# A helical minibinder for the RPP2B NB-ARC domain

The binder covers a mostly helical surface on the NB-ARC domain of the Arabidopsis thaliana disease resistance protein RPP2B, where tyrosines lie among charged side chains. Every structure and binding outcome here is computed rather than measured.

Target sequence: ELEKLLMFDNDECVRVVGVLGMTGIGKTTVADIVYKQNFQRFDGYEFLEDIEDNSKRYGLPYLYQKLLHKLLDGENVDVRAQGRPENFLRNKKLFIVLDNVTEEKQIEYLIGKKNVYRQGSRIVIITRDKKLLQKNADATYVVPRLNDREAMELFCLQVFGNHYPTEEFVDLSNDFVCYAKGLPLALKLLGKGLLTHDINYWKKKLEFLQVNPDKELQKELKSSYKALDDDQKSVFLDIACFFRS

Starting binder: SSRRRRRNKMINTFIEMLEQKRESLQEELAEASIDGDKSRMSELIEQIDQVQAMIDILEALRNQ

A model of the two together, with the target as the first chain:
Amino acid sequence: ELEKLLMFDNDECVRVVGVLGMTGIGKTTVADIVYKQNFQRFDGYEFLEDIEDNSKRYGLPYLYQKLLHKLLDGENVDVRAQGRPENFLRNKKLFIVLDNVTEEKQIEYLIGKKNVYRQGSRIVIITRDKKLLQKNADATYVVPRLNDREAMELFCLQVFGNHYPTEEFVDLSNDFVCYAKGLPLALKLLGKGLLTHDINYWKKKLEFLQVNPDKELQKELKSSYKALDDDQKSVFLDIACFFRS
Amino acid sequence: SSRRRRRNKMINTFIEMLEQKRESLQEELAEASIDGDKSRMSELIEQIDQVQAMIDILEALRNQ
Repeated sequence: ELEKLLMFDNDECVRVVGVLGMTGIGKTTVADIVYKQNFQRFDGYEFLEDIEDNSKRYGLPYLYQKLLHKLLDGENVDVRAQGRPENFLRNKKLFIVLDNVTEEKQIEYLIGKKNVYRQGSRIVIITRDKKLLQKNADATYVVPRLNDREAMELFCLQVFGNHYPTEEFVDLSNDFVCYAKGLPLALKLLGKGLLTHDINYWKKKLEFLQVNPDKELQKELKSSYKALDDDQKSVFLDIACFFRS
Repeated sequence: SSRRRRRNKMINTFIEMLEQKRESLQEELAEASIDGDKSRMSELIEQIDQVQAMIDILEALRNQ
């Protein structure tokens, strides 16, 4: 499906294809599979992971230099001195994937306009925001949710090692699968959290999730305290002591 | 509650400080990146990761 929209065999166009879907639906996985199966057709290629997080963390200028470095086979390009390196972009057939794009400026900064790229180049924009694709994509692949059977199978593989629940867990398994709404990431996280626990634990966990909507399957950051300098450690400890009060 | 609001105000202040530091480090990283200074880039990435981890902890505390 996504491969069809990319039209890899047509060297007379530059194609921008959107991959649209909810968080956790498997957008990145679908795009990664297509990328790994096809990148060797291209002179330069790069998959930029999680642009929302990485642009906030490291800044768009750094991401752009990282992109150029990979696309131009290790040559550094000074954007300040050269602007956008149009000669290099026109001379190479490129395959670029932008993961988790959330803002128009990210596309403008990292990709710019289609007309600077060599015919045959392909750009994939992975996003949950349909509006970003209306102006920027030639076609859009909407990633479907798992159907009920696929969702149950994925959940059961995580928890039971089988494609189906044991008899005593059937009703609870259905409830958790319903809660996950066909989202692969949610199914995996719920299954991992229930693994090796008894039926009473499952009942309590389900009750908790239904009463306290849990949008964050929060990841604990384990080494963050040790990374702080002494002044930052003091601030963090003051906050912790304040909350104990 | 009053105590929860004062806690969150303090947390927001610290997050703002850390975000300003992150922005400063991002400017240095962009410069190092353009200069091709891989040693400096690695050092700055480590510092940014430390700042981001503190922001993540503070955001988690705010959401309790």

Both helices of the 64-residue binder meet the target between K56 and Q65. Helix 1 also reaches target D78 and R80, and further contacts fall between target A227 and F243. Each candidate makes replacements in the baseline, the best design so far.

## 1. I45K + M54L

What do these two replacements in helix 2 do?

Prediction: The modelled interaction gets weaker. Binder I45 originally rests against target Y58, and binder M54 against target L228. The candidate cannot be placed reliably, so lost hydrophobic packing is only a possible cause.

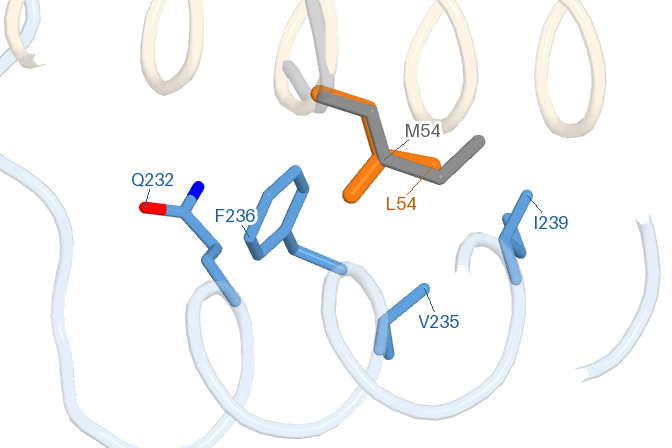
M54L near target V235 and F236, with the old binder overlaid on the new pose (old side chain gray, new orange, target residues blue). In every panel, a dashed line is a polar contact in that particular model; the discussion ignores those that don't recur across predictions.

## 2. L18S + S33W

What if one helix 1 side chain shrinks and another grows?

Prediction: The candidate is inferior by the score. In the baseline, binder L18 grazes target Q232 and binder S33 meets target Q65. The new arrangement is too uncertain to show what changes.

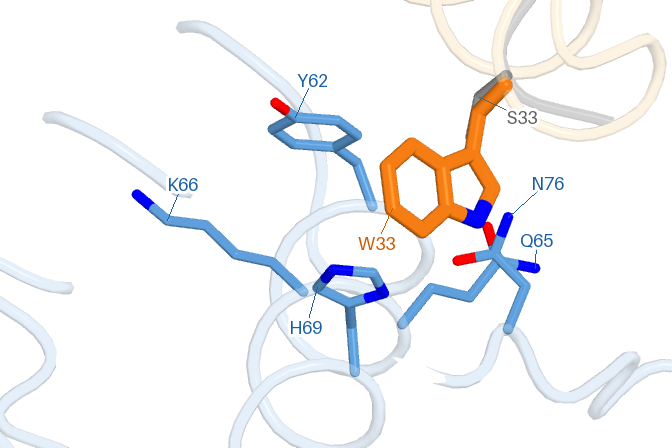
S33W near target Y62, Q65 and K66, with the binders overlaid.

## 3. A53L

Does a larger hydrophobic residue matter here in helix 2?

Prediction: Modelled binding is essentially unchanged, and the starting design stays. Alanine only brushes target S224, while leucine lies against target Y225 and L228 as the binder shifts. Added contacts need not bring an advantage.

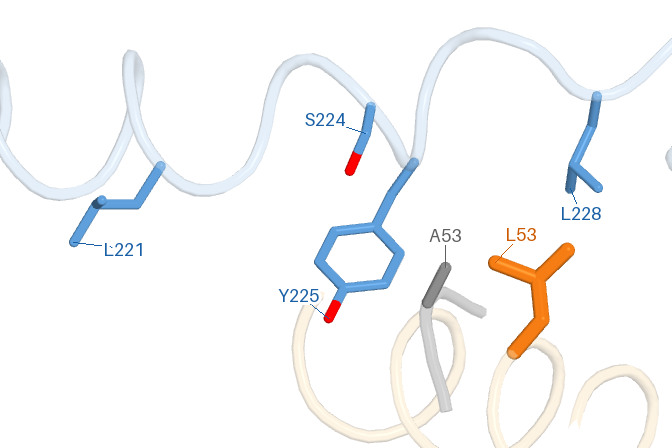
A53L beside target S224, Y225 and L228.

## 4. Q26F + S33M + I48T

How do these replacements across both helices fare?

Prediction: They are expected to impair binding. Binder Q26 hydrogen-bonds to the backbone of target K56 and R57, which phenylalanine's side chain cannot do. Binder S33 touches target Q65, and binder I48 touches target R57 and Y58. The new placement is unreliable, and any of the three could be responsible.

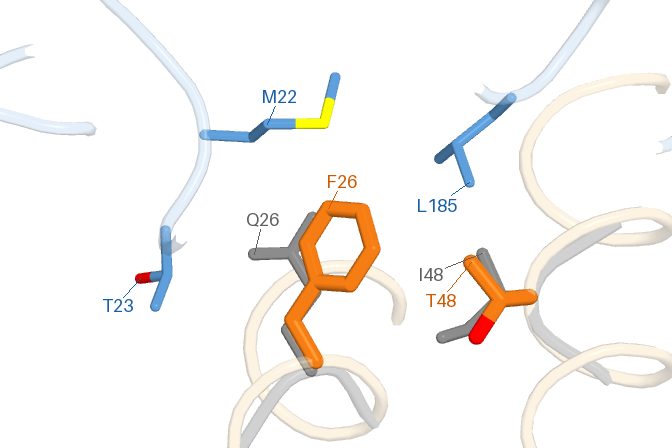
Q26F + I48T with target M22, T23 and L185, with the binders overlaid.

## 5. E31D + Q52H

What follows from a shorter acid in helix 1 and a histidine in helix 2?

Prediction: The modelled interaction gets stronger, making this the baseline. The binder shifts, and its D31 forms a salt bridge with target R80, which glutamate hardly reached. Binder H52 keeps glutamine's contact with target R57 and adds a hydrogen bond to target D53. Either new polar link may contribute.

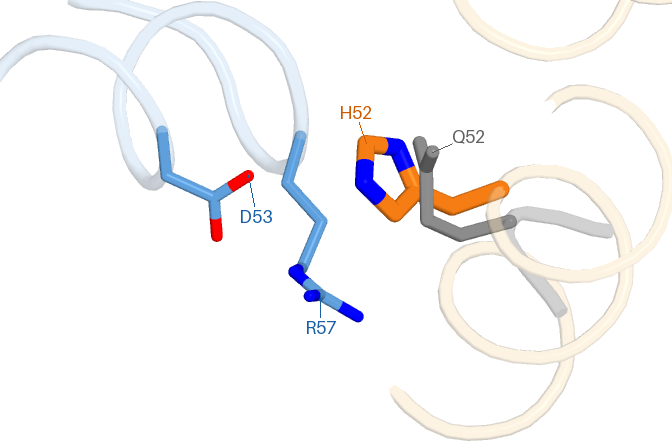
Q52H beside target D53 and R57.

## 6. R22Y + A30F + H52D

What about two aromatics in helix 1 and an acid in helix 2?

Prediction: This candidate is far inferior by the score, with no dependable placement. In the baseline, binder R22 hydrogen-bonds to the target K56 backbone, binder A30 touches target P61, and binder H52 engages target D53 and R57. The three effects cannot be separated here.

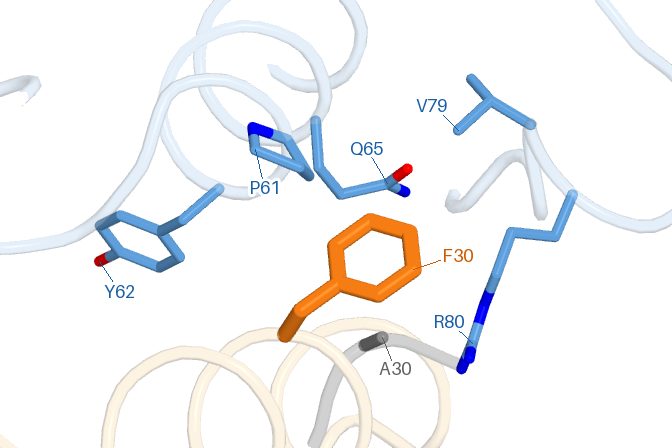
A30F among target P61, Q65, V79 and R80.

## 7. Q26W

How does tryptophan compare with glutamine in helix 1?

Prediction: Modelled binding becomes much weaker, and the binder's position is uncertain. Glutamine bonds to the backbone of target K56 and R57 while fitting against Y58 and G59. A bulky ring probably cannot reproduce that close polar fit.

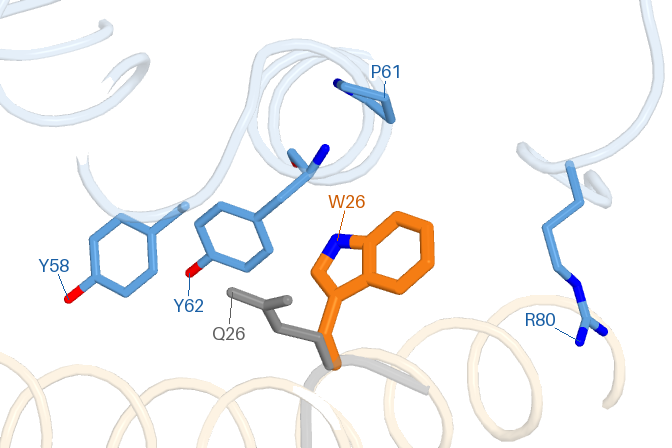
Q26W near target Y58, P61 and Y62, with the binders overlaid.

## 8. R5E + E23K + H52Q

What if two helix 1 charges reverse and position 52 returns to glutamine?

Prediction: The result is probably inferior by the score. Binder positions 5 and 23 make no lasting target contact before or after. Binder Q52 still touches target R57 but lacks the hydrogen bond to target D53, a plausible cost.

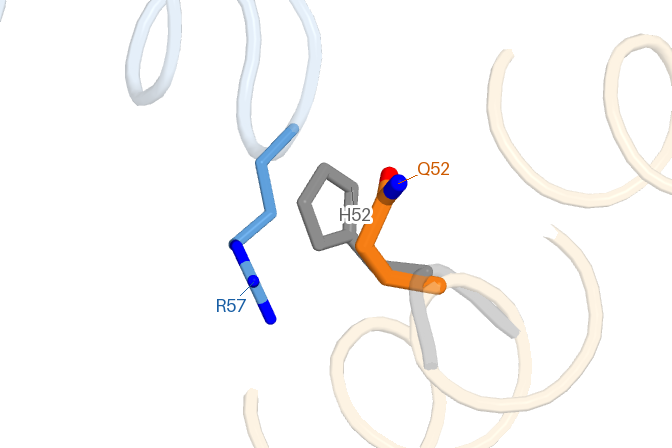
H52Q beside target R57, with the binders overlaid.

## 9. H52D

What does aspartate at position 52 do alone?

Prediction: It is expected to impair binding greatly. No trustworthy arrangement emerges, but an acid replacing histidine may repel target D53 and lose the ring's packing against target R57. This replacement could be enough to explain candidate 6.

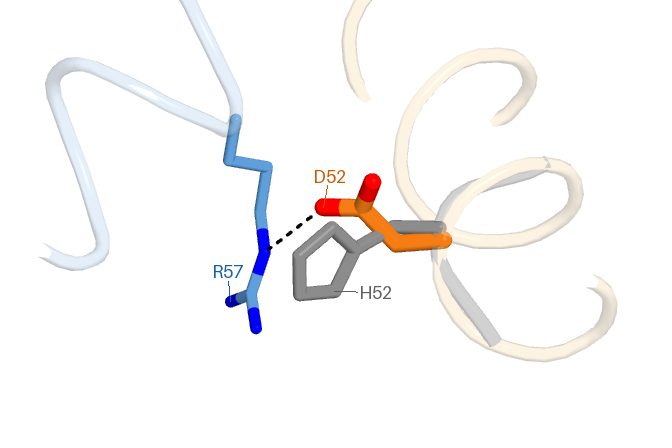
H52D near target R57, with the binders overlaid.

## 10. A30L + M41E + A53E

How does a leucine in helix 1 combine with two glutamates in helix 2?

Prediction: The modelled interaction gets much stronger, and all three enter the baseline. Where alanine touched only target P61, binder L30 also reaches target Q65, V79 and R80. Methionine barely met target Y62, whereas binder E41 packs against it, hydrogen-bonds to it and forms a salt bridge with target K66.

Binder position 53 has no stable contact before or after. Fuller packing and charge pairing probably explain the gain, though no replacement is tested alone.

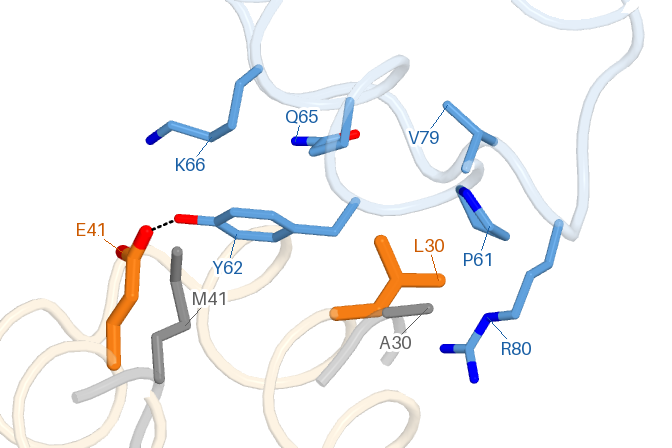
A30L + M41E with target P61, Y62, Q65, K66, V79 and R80.

## 11. H52Y

What happens with a different ring at position 52?

Prediction: Computed binding weakens. Like histidine, tyrosine hydrogen-bonds to target D53 and leans on target R57. However, binder R22 loses its bond to the target K56 backbone, and binder L30 loses target V79. The larger ring may disturb the fit elsewhere.

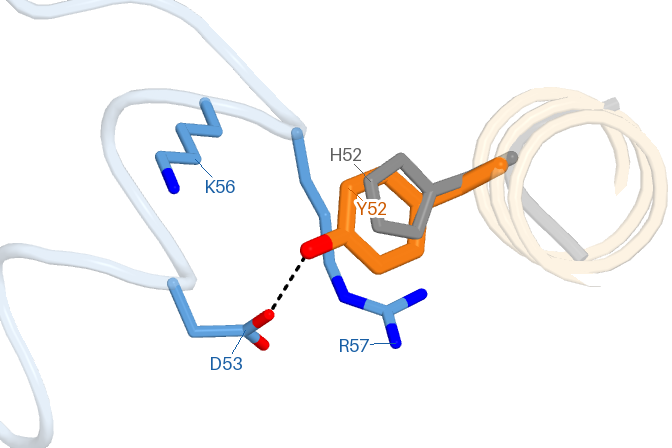
H52Y beside target D53, K56 and R57, with the binders overlaid.

## 12. Q50P

What does proline do within helix 2?

Prediction: It is expected to improve binding and joins the baseline. Neither residue holds a target contact. Elsewhere, binder H52 gains contact with target K56, binder D56 approaches the like-charged target D53, and binder I34 loses a backbone hydrogen bond to target N76. Proline often bends helices, but these contacts do not clearly explain the gain.

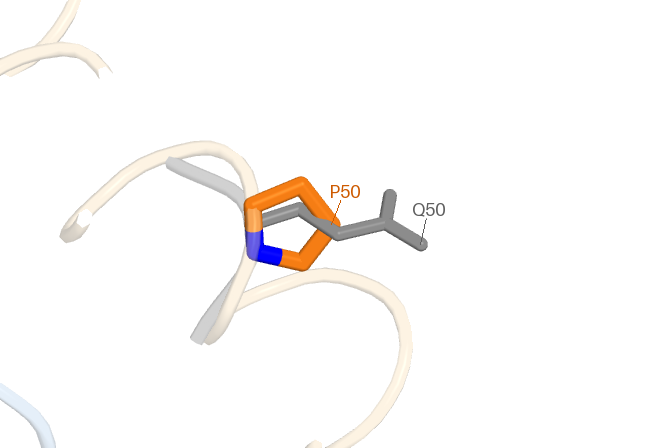
Q50P with the binders overlaid and no target residue close enough to draw.

## 13. L29F

How does an aromatic residue in helix 1 fare against the target's tyrosines?

Prediction: It is inferior by the score. Both leucine and phenylalanine contact target Y58 and Y62, but the binder shifts and its E41 loses target Y62 and K66. The extra bulk may displace those polar links.

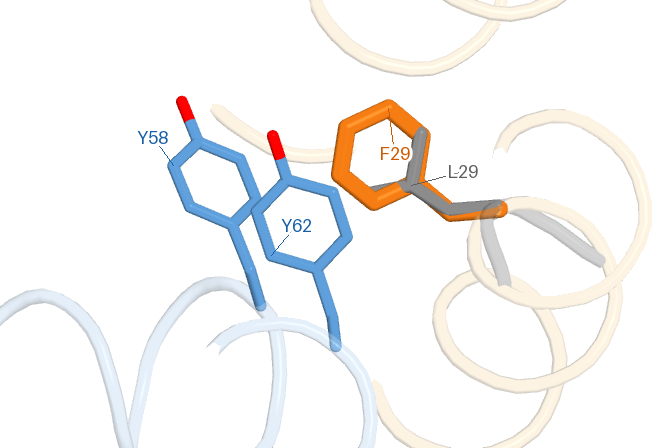
L29F against target Y58 and Y62, with the binders overlaid.

## 14. H52Q + E53H

What comes of replacing these neighbours in helix 2?

Prediction: The modelled interaction weakens. The binder shifts, and its Q52 keeps target R57 but loses target D53 and K56. Binder E53 has a salt bridge to target R57 in this baseline, which histidine exchanges for a hydrogen bond. Either change could matter.

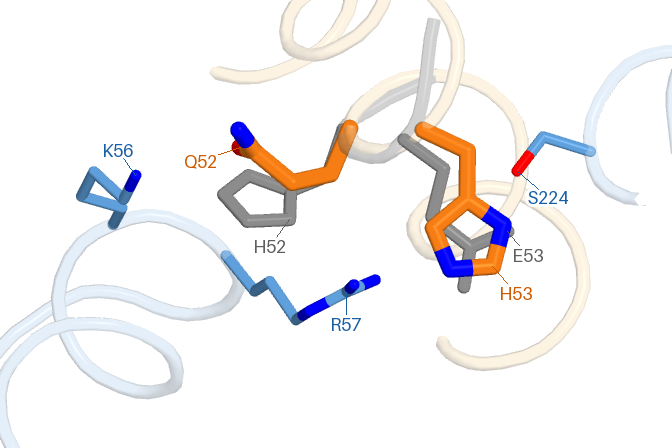
H52Q + E53H near target K56, R57 and S224, with the binders overlaid.

## What the predictions favor

The best design is candidate 12, far superior to the start by the score and confidently modelled. It carries A30L + E31D + M41E + Q50P + Q52H + A53E.

Final binder: SSRRRRRNKMINTFIEMLEQKRESLQEELLDASIDGDKSRESELIEQIDPVHEMIDILEALRNQ

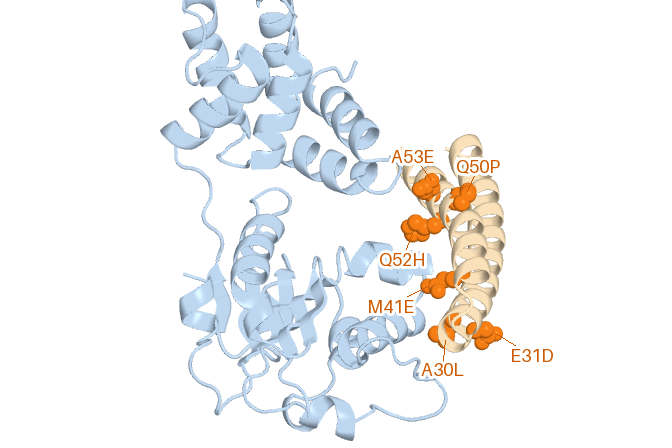
The final complex, with the target pale blue, the binder pale orange and side chains that differ from the start as orange spheres.

The predictions favor aliphatic packing by binder L29, L30, I45 and I48 around target Y58, P61 and Y62. They also favor acids facing the target's basic residues: binder D31 with target R80, binder E41 with target K66, and binder D49 and E53 with target R57. Binder R22 and Q26 supply hydrogen bonds to the target backbone, and histidine appears the best of the residues tried at binder position 52. Proline is preferred at 50, for unclear reasons.

The models argue against aspartate at binder position 52 and against bulky aromatics at 26, 29 or 52, even where the larger side chain keeps its local contacts.